Side-chain preferences of a minibinder against a BON domain-containing protein

The starting design was an 80-residue minibinder that laid two helices and their connecting loop across the helices, strands and loops of a BON domain-containing protein. All structures were computational models, and the effects on binding were predicted from their interfaces, not measured.

Target sequence: MAILAVFQPALAQNQPDNSGQNKQQNTTADQQSSASSDRQMTAKIRKALVADKKLSMYAHNVKIIVRQGAVTLKGPVHSDDEKQKIQDLAAQIAGADKVTNQITVQPQ

Starting design: MSKKEEEFLIKNMEGALEYMEEKLNDPSLKTPEGKEELRIFVEYLKKSMKFFKKLLKTEKLRELYRRMQEIYEKLKKMLD

The two are predicted to dock like this:
């Protein structure tokens, strides 16, 4: 997805569209609320884990801890592939530098 | 069931129980955004418990499962 519309409000729009920009500013301020944002992030990560049919049922029991946007992942899984996949899903939502992966791998 | 598989299951179930108790004791999960997190968690727990029910080969696993059932019912009541 290209972000080509960022600089085009004057060229493409002789219409008064200022009300949309005001709503975006209020949304940005609400993103600084840590407790509500952390709960939403936890739910998004859990949804992503549950939706991934390649993850085992054990991977779905991984503990997701989110505090002020920082994600910690805990629990045992059977493979490095599962550990990495869970980290990738969390990083897509929270940012890679915000994820601490404490998942343990217990090979057979 | 192998000894290694049982040890893994015990660790997985004990971690899940600790996590479930933390959620049970977190009143912020009764807020609208908290309930979304809790609902997703409870729906997954139901599937996870059906999976574990087929693996309860030892008394330790059955004990852990019974504790999961008790906390699961309490978590469901929090969604009310």
């Amino acid at each position: 997805m290209a972000i080509l519309a960022v600089f085009q409000p004057a060229l493409a729009q002789n219409q008064p569209d200022n009300s949309g920009q005001n709503k975006q500013q209020n949304t940005t301020a609400d993103q600084q609320s840590s407790a509500s944002s952390d709960r939403q992030m936890t739910a998004k990560i859990r949804k992503a884990l549950v939706a991934d049919k390649k993850l085992s049922m054990y991977a779905h029991n991984v503990k997701i801890i989110v505090r002020q946007g920082a994600v910690t992942l805990k629990g045992p899984v059977h493979s490095d592939d599962e550990k990495q996949k869970i980290q990738d899903l969390a990083a897509q939502i929270a940012g890679a530098d915000k994820v601490t992966n404490q998942i343990t791998v217990q090979p057979q | 069931m192998s000894k290694k598989e049982e040890e893994f299951l015990i660790k997985n179930m004990e971690g899940a129980l600790e996590y479930m108790e933390e959620k049970l004791n977190d009143p912020s999960l009764k807020t609208p955004e908290g309930k979304e997190e809790l609902r997703i968690f409870v729906e997954y727990l139901k599937k996870s418990m059906k999976f574990f029910k087929k693996l309860l080969k030892t008394e330790k696993l059955r004990e852990l499962y019974r504790r999961m059932q008790e906390i699961y019912e309490k978590l469901k009541k929090m969604l009310d």

In the binder's first helix, F8 lay among target Y58, P76, V77, H78 and Q106, while Y19 and E22 reached target R46 and K63, respectively. The loop and the start of the second helix faced target R39. Further along that helix, I40 rested on target A43, R46 and K47, and later residues covered the target's surface around M57, Y58 and N61.

The first candidate carried G15T, at a first-helix glycine with no stable target contact. The model judged it more likely to bind, and it became the incumbent, the design against which the next mutations were made and compared. The threonine touched target K63 and P76, and binder L55 gained contact with target Y58. The added side chain probably filled space that glycine had left empty.

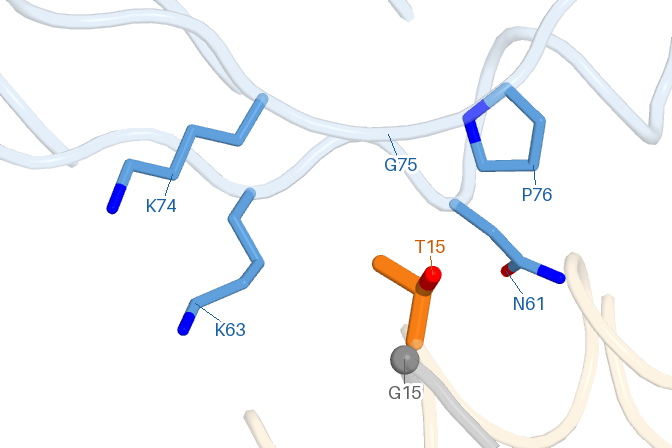
G15T is shown near target N61, K63 and P76, with the old residue gray, the new one orange and target residues blue. These views use one predicted model apiece and draw its polar contacts as dashes; a bond that most other predictions lack is treated as absent in the text.

K4S shortened a first-helix lysine that only grazed target Q106 and Q108. The predicted likelihood of binding was about the same, so the lysine stayed. Serine brushed target Q108, and neither side chain appeared to contribute much.

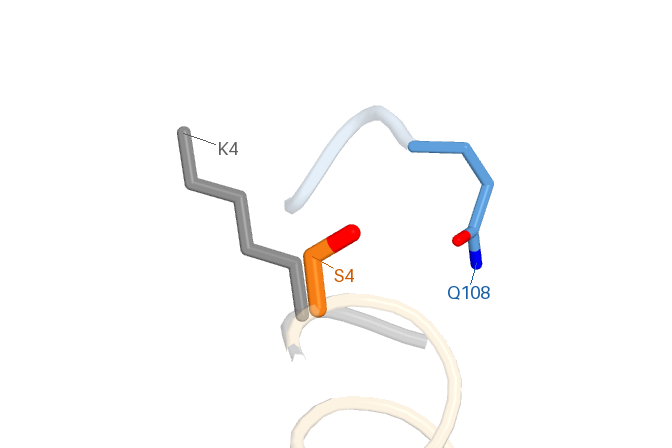
K4S is shown beside target Q108.

In the second helix, E37W replaced a glutamate that lay against target R39 and T42 and formed a salt bridge with the arginine. By the model, this candidate was far less likely to bind. It could not be placed reliably, so lost charge pairing and excess bulk remained only plausible causes.

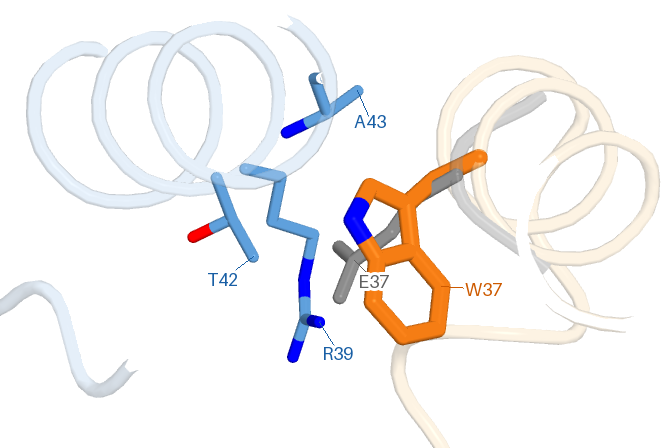
E37W is laid onto the earlier design's pose beside target R39, T42 and A43.

F8L removed the aromatic ring nestled among target Y58, P76, V77, H78 and Q106. Binding became less likely in the model. Leucine reached all of these except V77, while binder A16 lost target N61 and binder F52 lost both Y58 and N61. The smaller side chain may have filled the site less well and shifted the binder's seating.

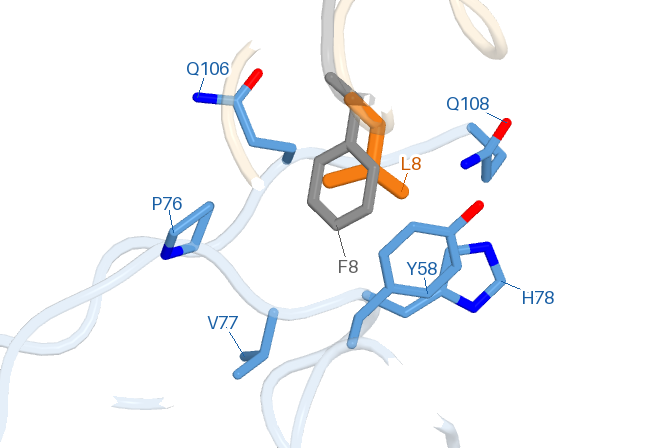
F8L is shown among target Y58, P76, V77, H78 and Q106.

F51K put a charge where a second-helix phenylalanine had rested on target M57 and Y58. The model rated the candidate less likely to bind. Lysine kept only M57, and although binder F52 also reached that methionine, binder T15 lost target P76. A flexible, charged chain was probably a poor cover for this largely hydrophobic patch.

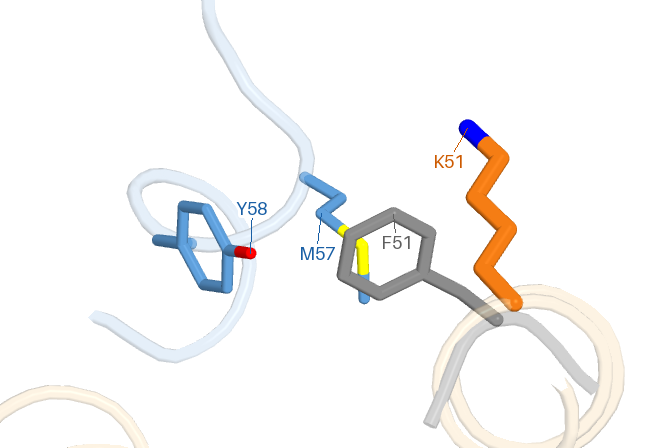
F51K is shown with target M57 and Y58.

In the binder's loop, D26E lengthened an aspartate that formed a salt bridge with target R39. The candidate was about as likely to bind, by the model, and was not retained. Glutamate scarcely reached the arginine, and binder T15 lost target P76, which suggested that neither contact was essential.

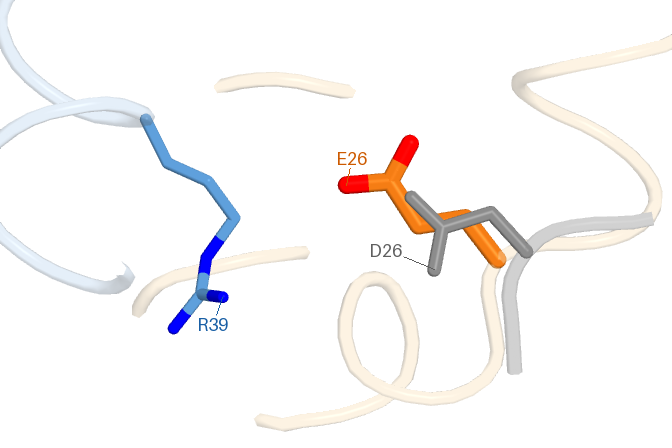
D26E is shown beside target R39.

S28W exchanged a loop serine, hydrogen-bonded to target R39, for tryptophan. Predicted to be more likely to bind, it became the incumbent. The ring lay against R39, a pairing that may have helped because aromatic faces suit arginine. Other contacts also moved: the backbone of binder K4 hydrogen-bonded to target Q106, and binder K11 replaced T15 against target P76. Binder Y19 settled on target R46, losing target K63 and its bond to the backbone of target I64.

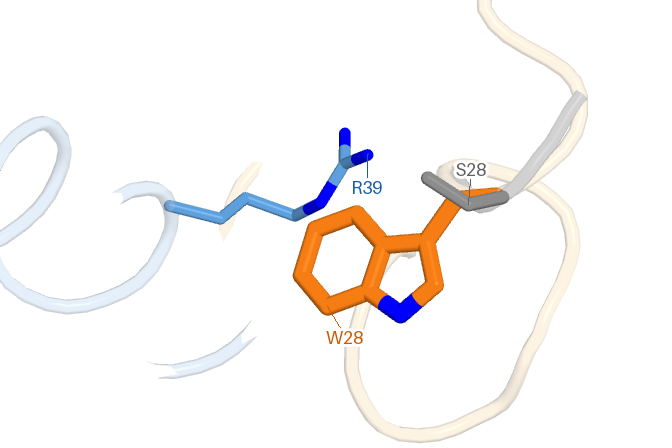
S28W is shown beside target R39, with the old binder laid onto the new pose.

Y19E+Y44N replaced a tyrosine in each helix. Y19 had rested on target R46, while Y44 had touched target V50 and H60 and hydrogen-bonded to target N61. The model found this candidate more likely to bind, and both mutations were carried forward. E19 formed a salt bridge with R46, and N44 kept V50 and the bond to N61. Binder S48 gained a hydrogen bond to target N61, whereas binder F52 and L55 lost target N61 and Y58, respectively. The new charge pair was a plausible benefit, but neither mutation was tested alone.

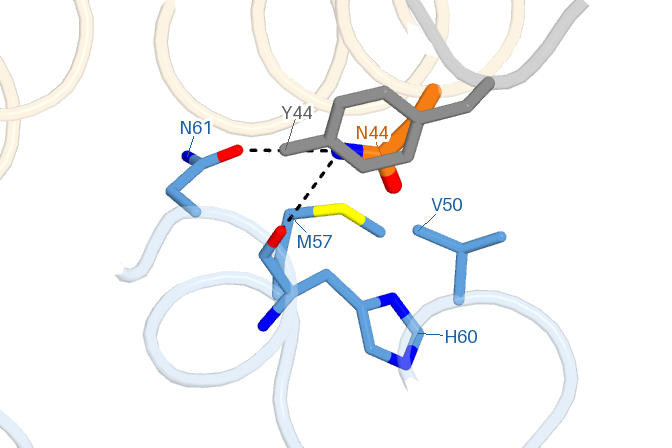
Y44N is shown with target V50, M57, H60 and N61.

E22R reversed the charge of a first-helix glutamate paired with target K63. Modelled binding became far less likely. Arginine found no lasting partner, and binder E18 also lost its packing against K63, consistent with a target lysine that favored acidic neighbors.

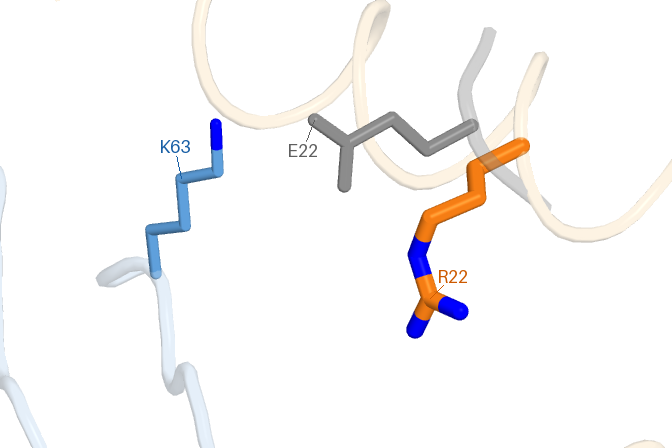
E22R is shown beside target K63.

S48Y enlarged a second-helix serine that touched target M57 and hydrogen-bonded to target N61. This candidate was far less likely to bind, according to the model. Tyrosine contacted both residues without making that bond. The backbone of binder N12 gained a bond to N61, but binder N44 lost its own, and binder I40 left target K47. The ring probably crowded a closely fitted polar site.

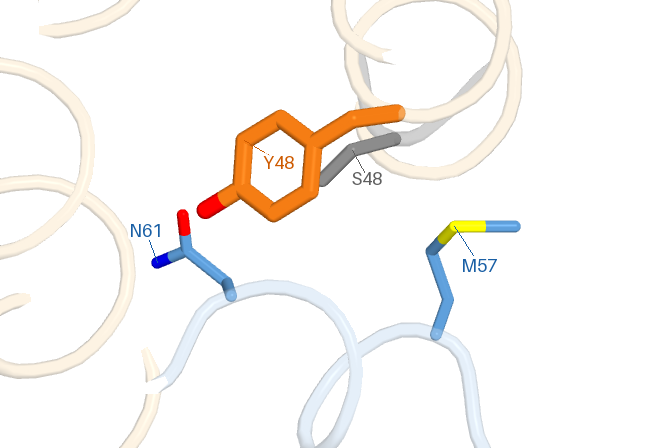
S48Y is shown with target M57 and N61.

S48F placed phenylalanine at the same serine, beside target M57 and N61. The model again rated binding far less likely. No dependable pose emerged, but the two aromatic mutations together suggested too little room for a ring, a need for serine's hydrogen bond, or both.

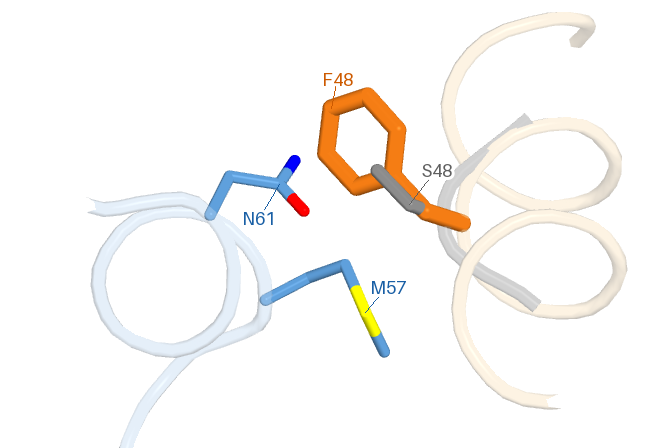
S48F is laid onto the earlier design's pose beside target M57 and N61.

F51Y added a hydroxyl to the ring lying on target M57 and Y58. The computed likelihood of binding hardly changed, and phenylalanine was kept. Tyrosine preserved both contacts and added a hydrogen bond to Y58, so the shared aromatic ring seemed to be what mattered.

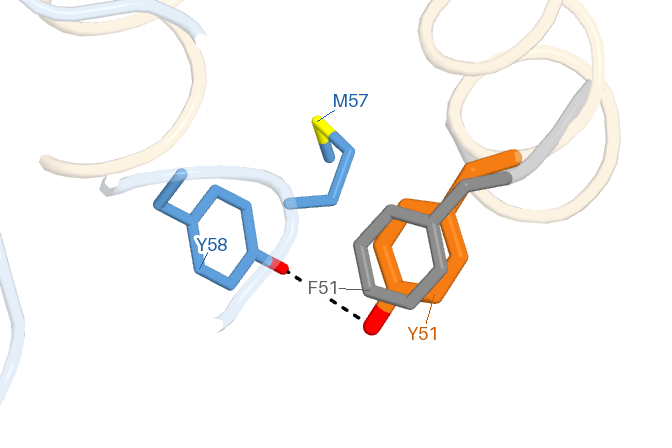
F51Y is shown with target M57 and Y58.

F8N substituted a small amide for the ring that spanned target Y58, P76, V77, H78 and Q106. By the model, binding was far less likely. The candidate's placement was uncertain, but asparagine presumably could not supply the nonpolar surface that leucine had partly preserved.

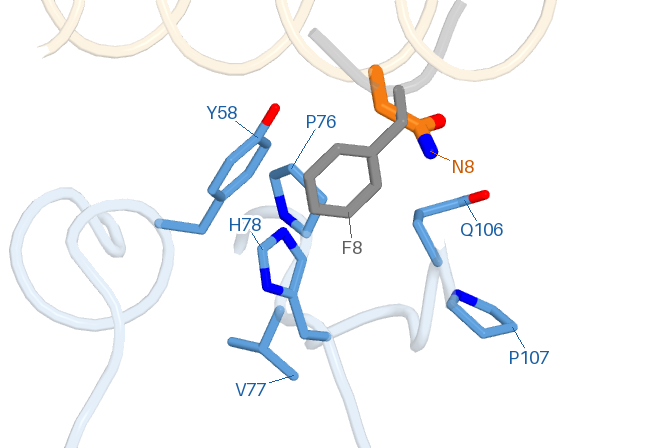
F8N is shown among target Y58, P76, V77, H78 and Q106.

D26Y replaced the loop aspartate paired with target R39. The model rated it far less likely to bind and gave no trustworthy pose. Since glutamate had been tolerated without the salt bridge, the cause may have been the ring's bulk or the loss of negative charge near the arginine.

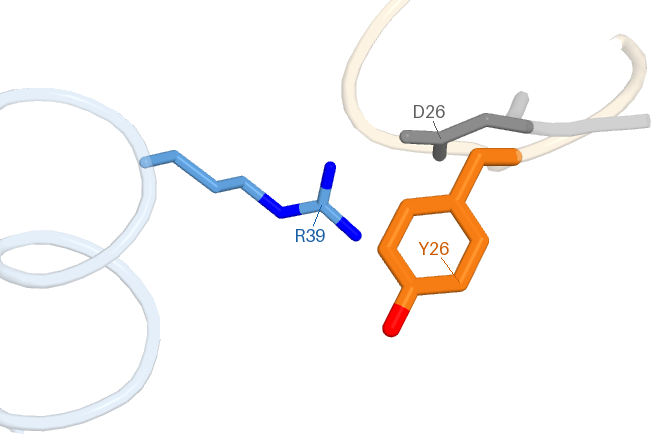
D26Y is laid onto the earlier design's pose beside target R39.

W28S restored serine where tryptophan had been lying against target R39. This candidate was far more likely to bind in the model and became the incumbent. Serine only skimmed R39, but binder E37 gained packing against target R39 and T42, and binder E33 reached target Q40, while binder K11 lost target P76. Tryptophan had been favored before Y19E+Y44N, so the preference apparently depended on the rest of the binder. Serine may now have let the second helix settle closer, although the contacts did not fully explain the reversal.

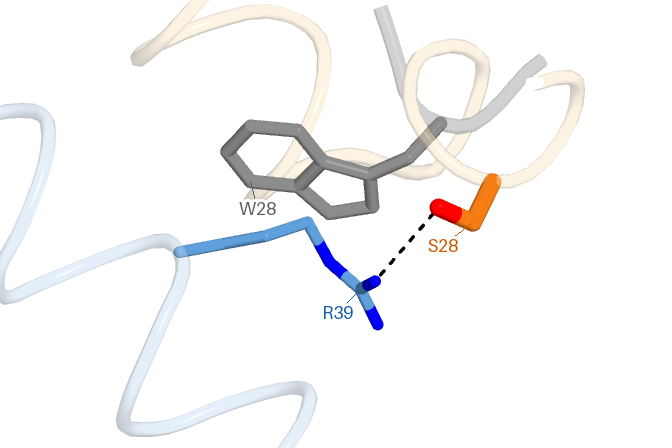
W28S is shown beside target R39.

F8D introduced an acid in place of the ring held among target Y58, P76, V77, H78 and Q106. The predicted chance of binding fell sharply. Aspartate made only glancing contact with target Y58, Q106 and Q108. Binder T15 regained target P76, but binder K4 lost its bond to target Q106 and binder E18 its packing on target K63. A short, charged group probably left the site largely unfilled.

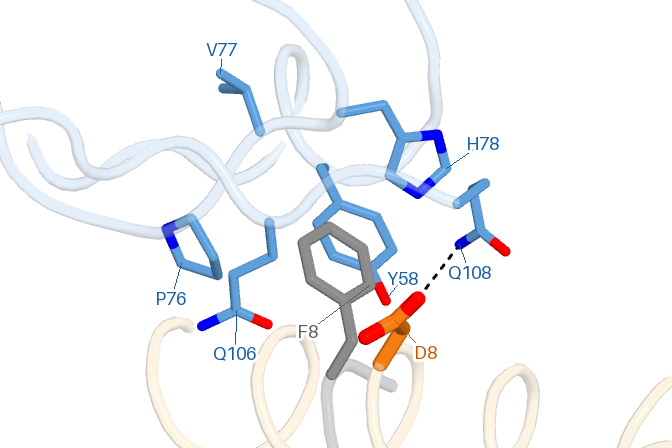
F8D is shown among target Y58, P76, V77, H78, Q106 and Q108.

E22D+E37R shortened the glutamate paired with target K63 and reversed the charge of the one against target R39 and T42. The model judged the candidate far less likely to bind and could not position it with confidence. Shorter reach toward K63 and repulsion from R39 were both possible causes, and their effects could not be separated.

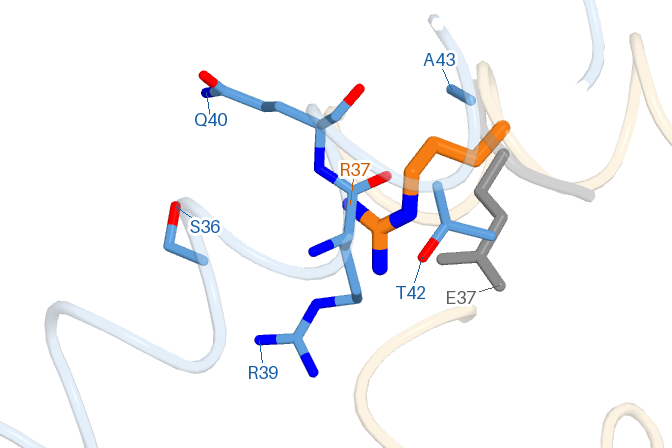
E37R is laid onto the earlier design's pose near target R39, Q40 and T42.

The best design overall was the incumbent left by W28S, which differed from the start by G15T+Y19E+Y44N. By the model, it was far more likely to bind than the starting design, and its interface was predicted with confidence.

Final design: MSKKEEEFLIKNMETALEEMEEKLNDPSLKTPEGKEELRIFVENLKKSMKFFKKLLKTEKLRELYRRMQEIYEKLKKMLD

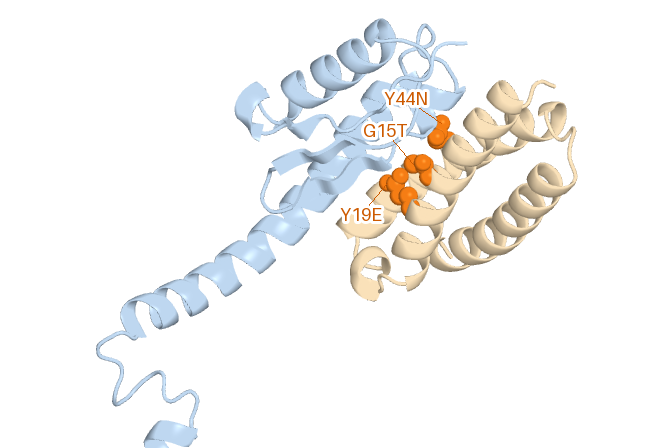
The whole final complex is shown with the target pale blue, the binder pale orange and the side chains of G15T+Y19E+Y44N as orange spheres.

Taken together, the predictions favored aromatic packing around target Y58, with phenylalanine at binder position 8 and phenylalanine or tyrosine at 51. Around target N61 they favored compact polar side chains, binder S48 and N44, while binder N12 bonded to the backbone of target Y58. Threonine was preferred to glycine at binder position 15, and I40, never varied, provided nonpolar contact with target A43, R46 and K47.

In the predictions, the target's basic residues were best met by acids: binder E18 and E22 at target K63, binder D26 and E37 near target R39, and binder E19, tested only together with N44, at target R46. In that setting, serine was preferred to tryptophan at binder position 28. The predictions argued against smaller or polar residues at binder position 8, lysine at 51, positive charge at 22 and possibly 37, and bulky rings at 26, 37 or 48.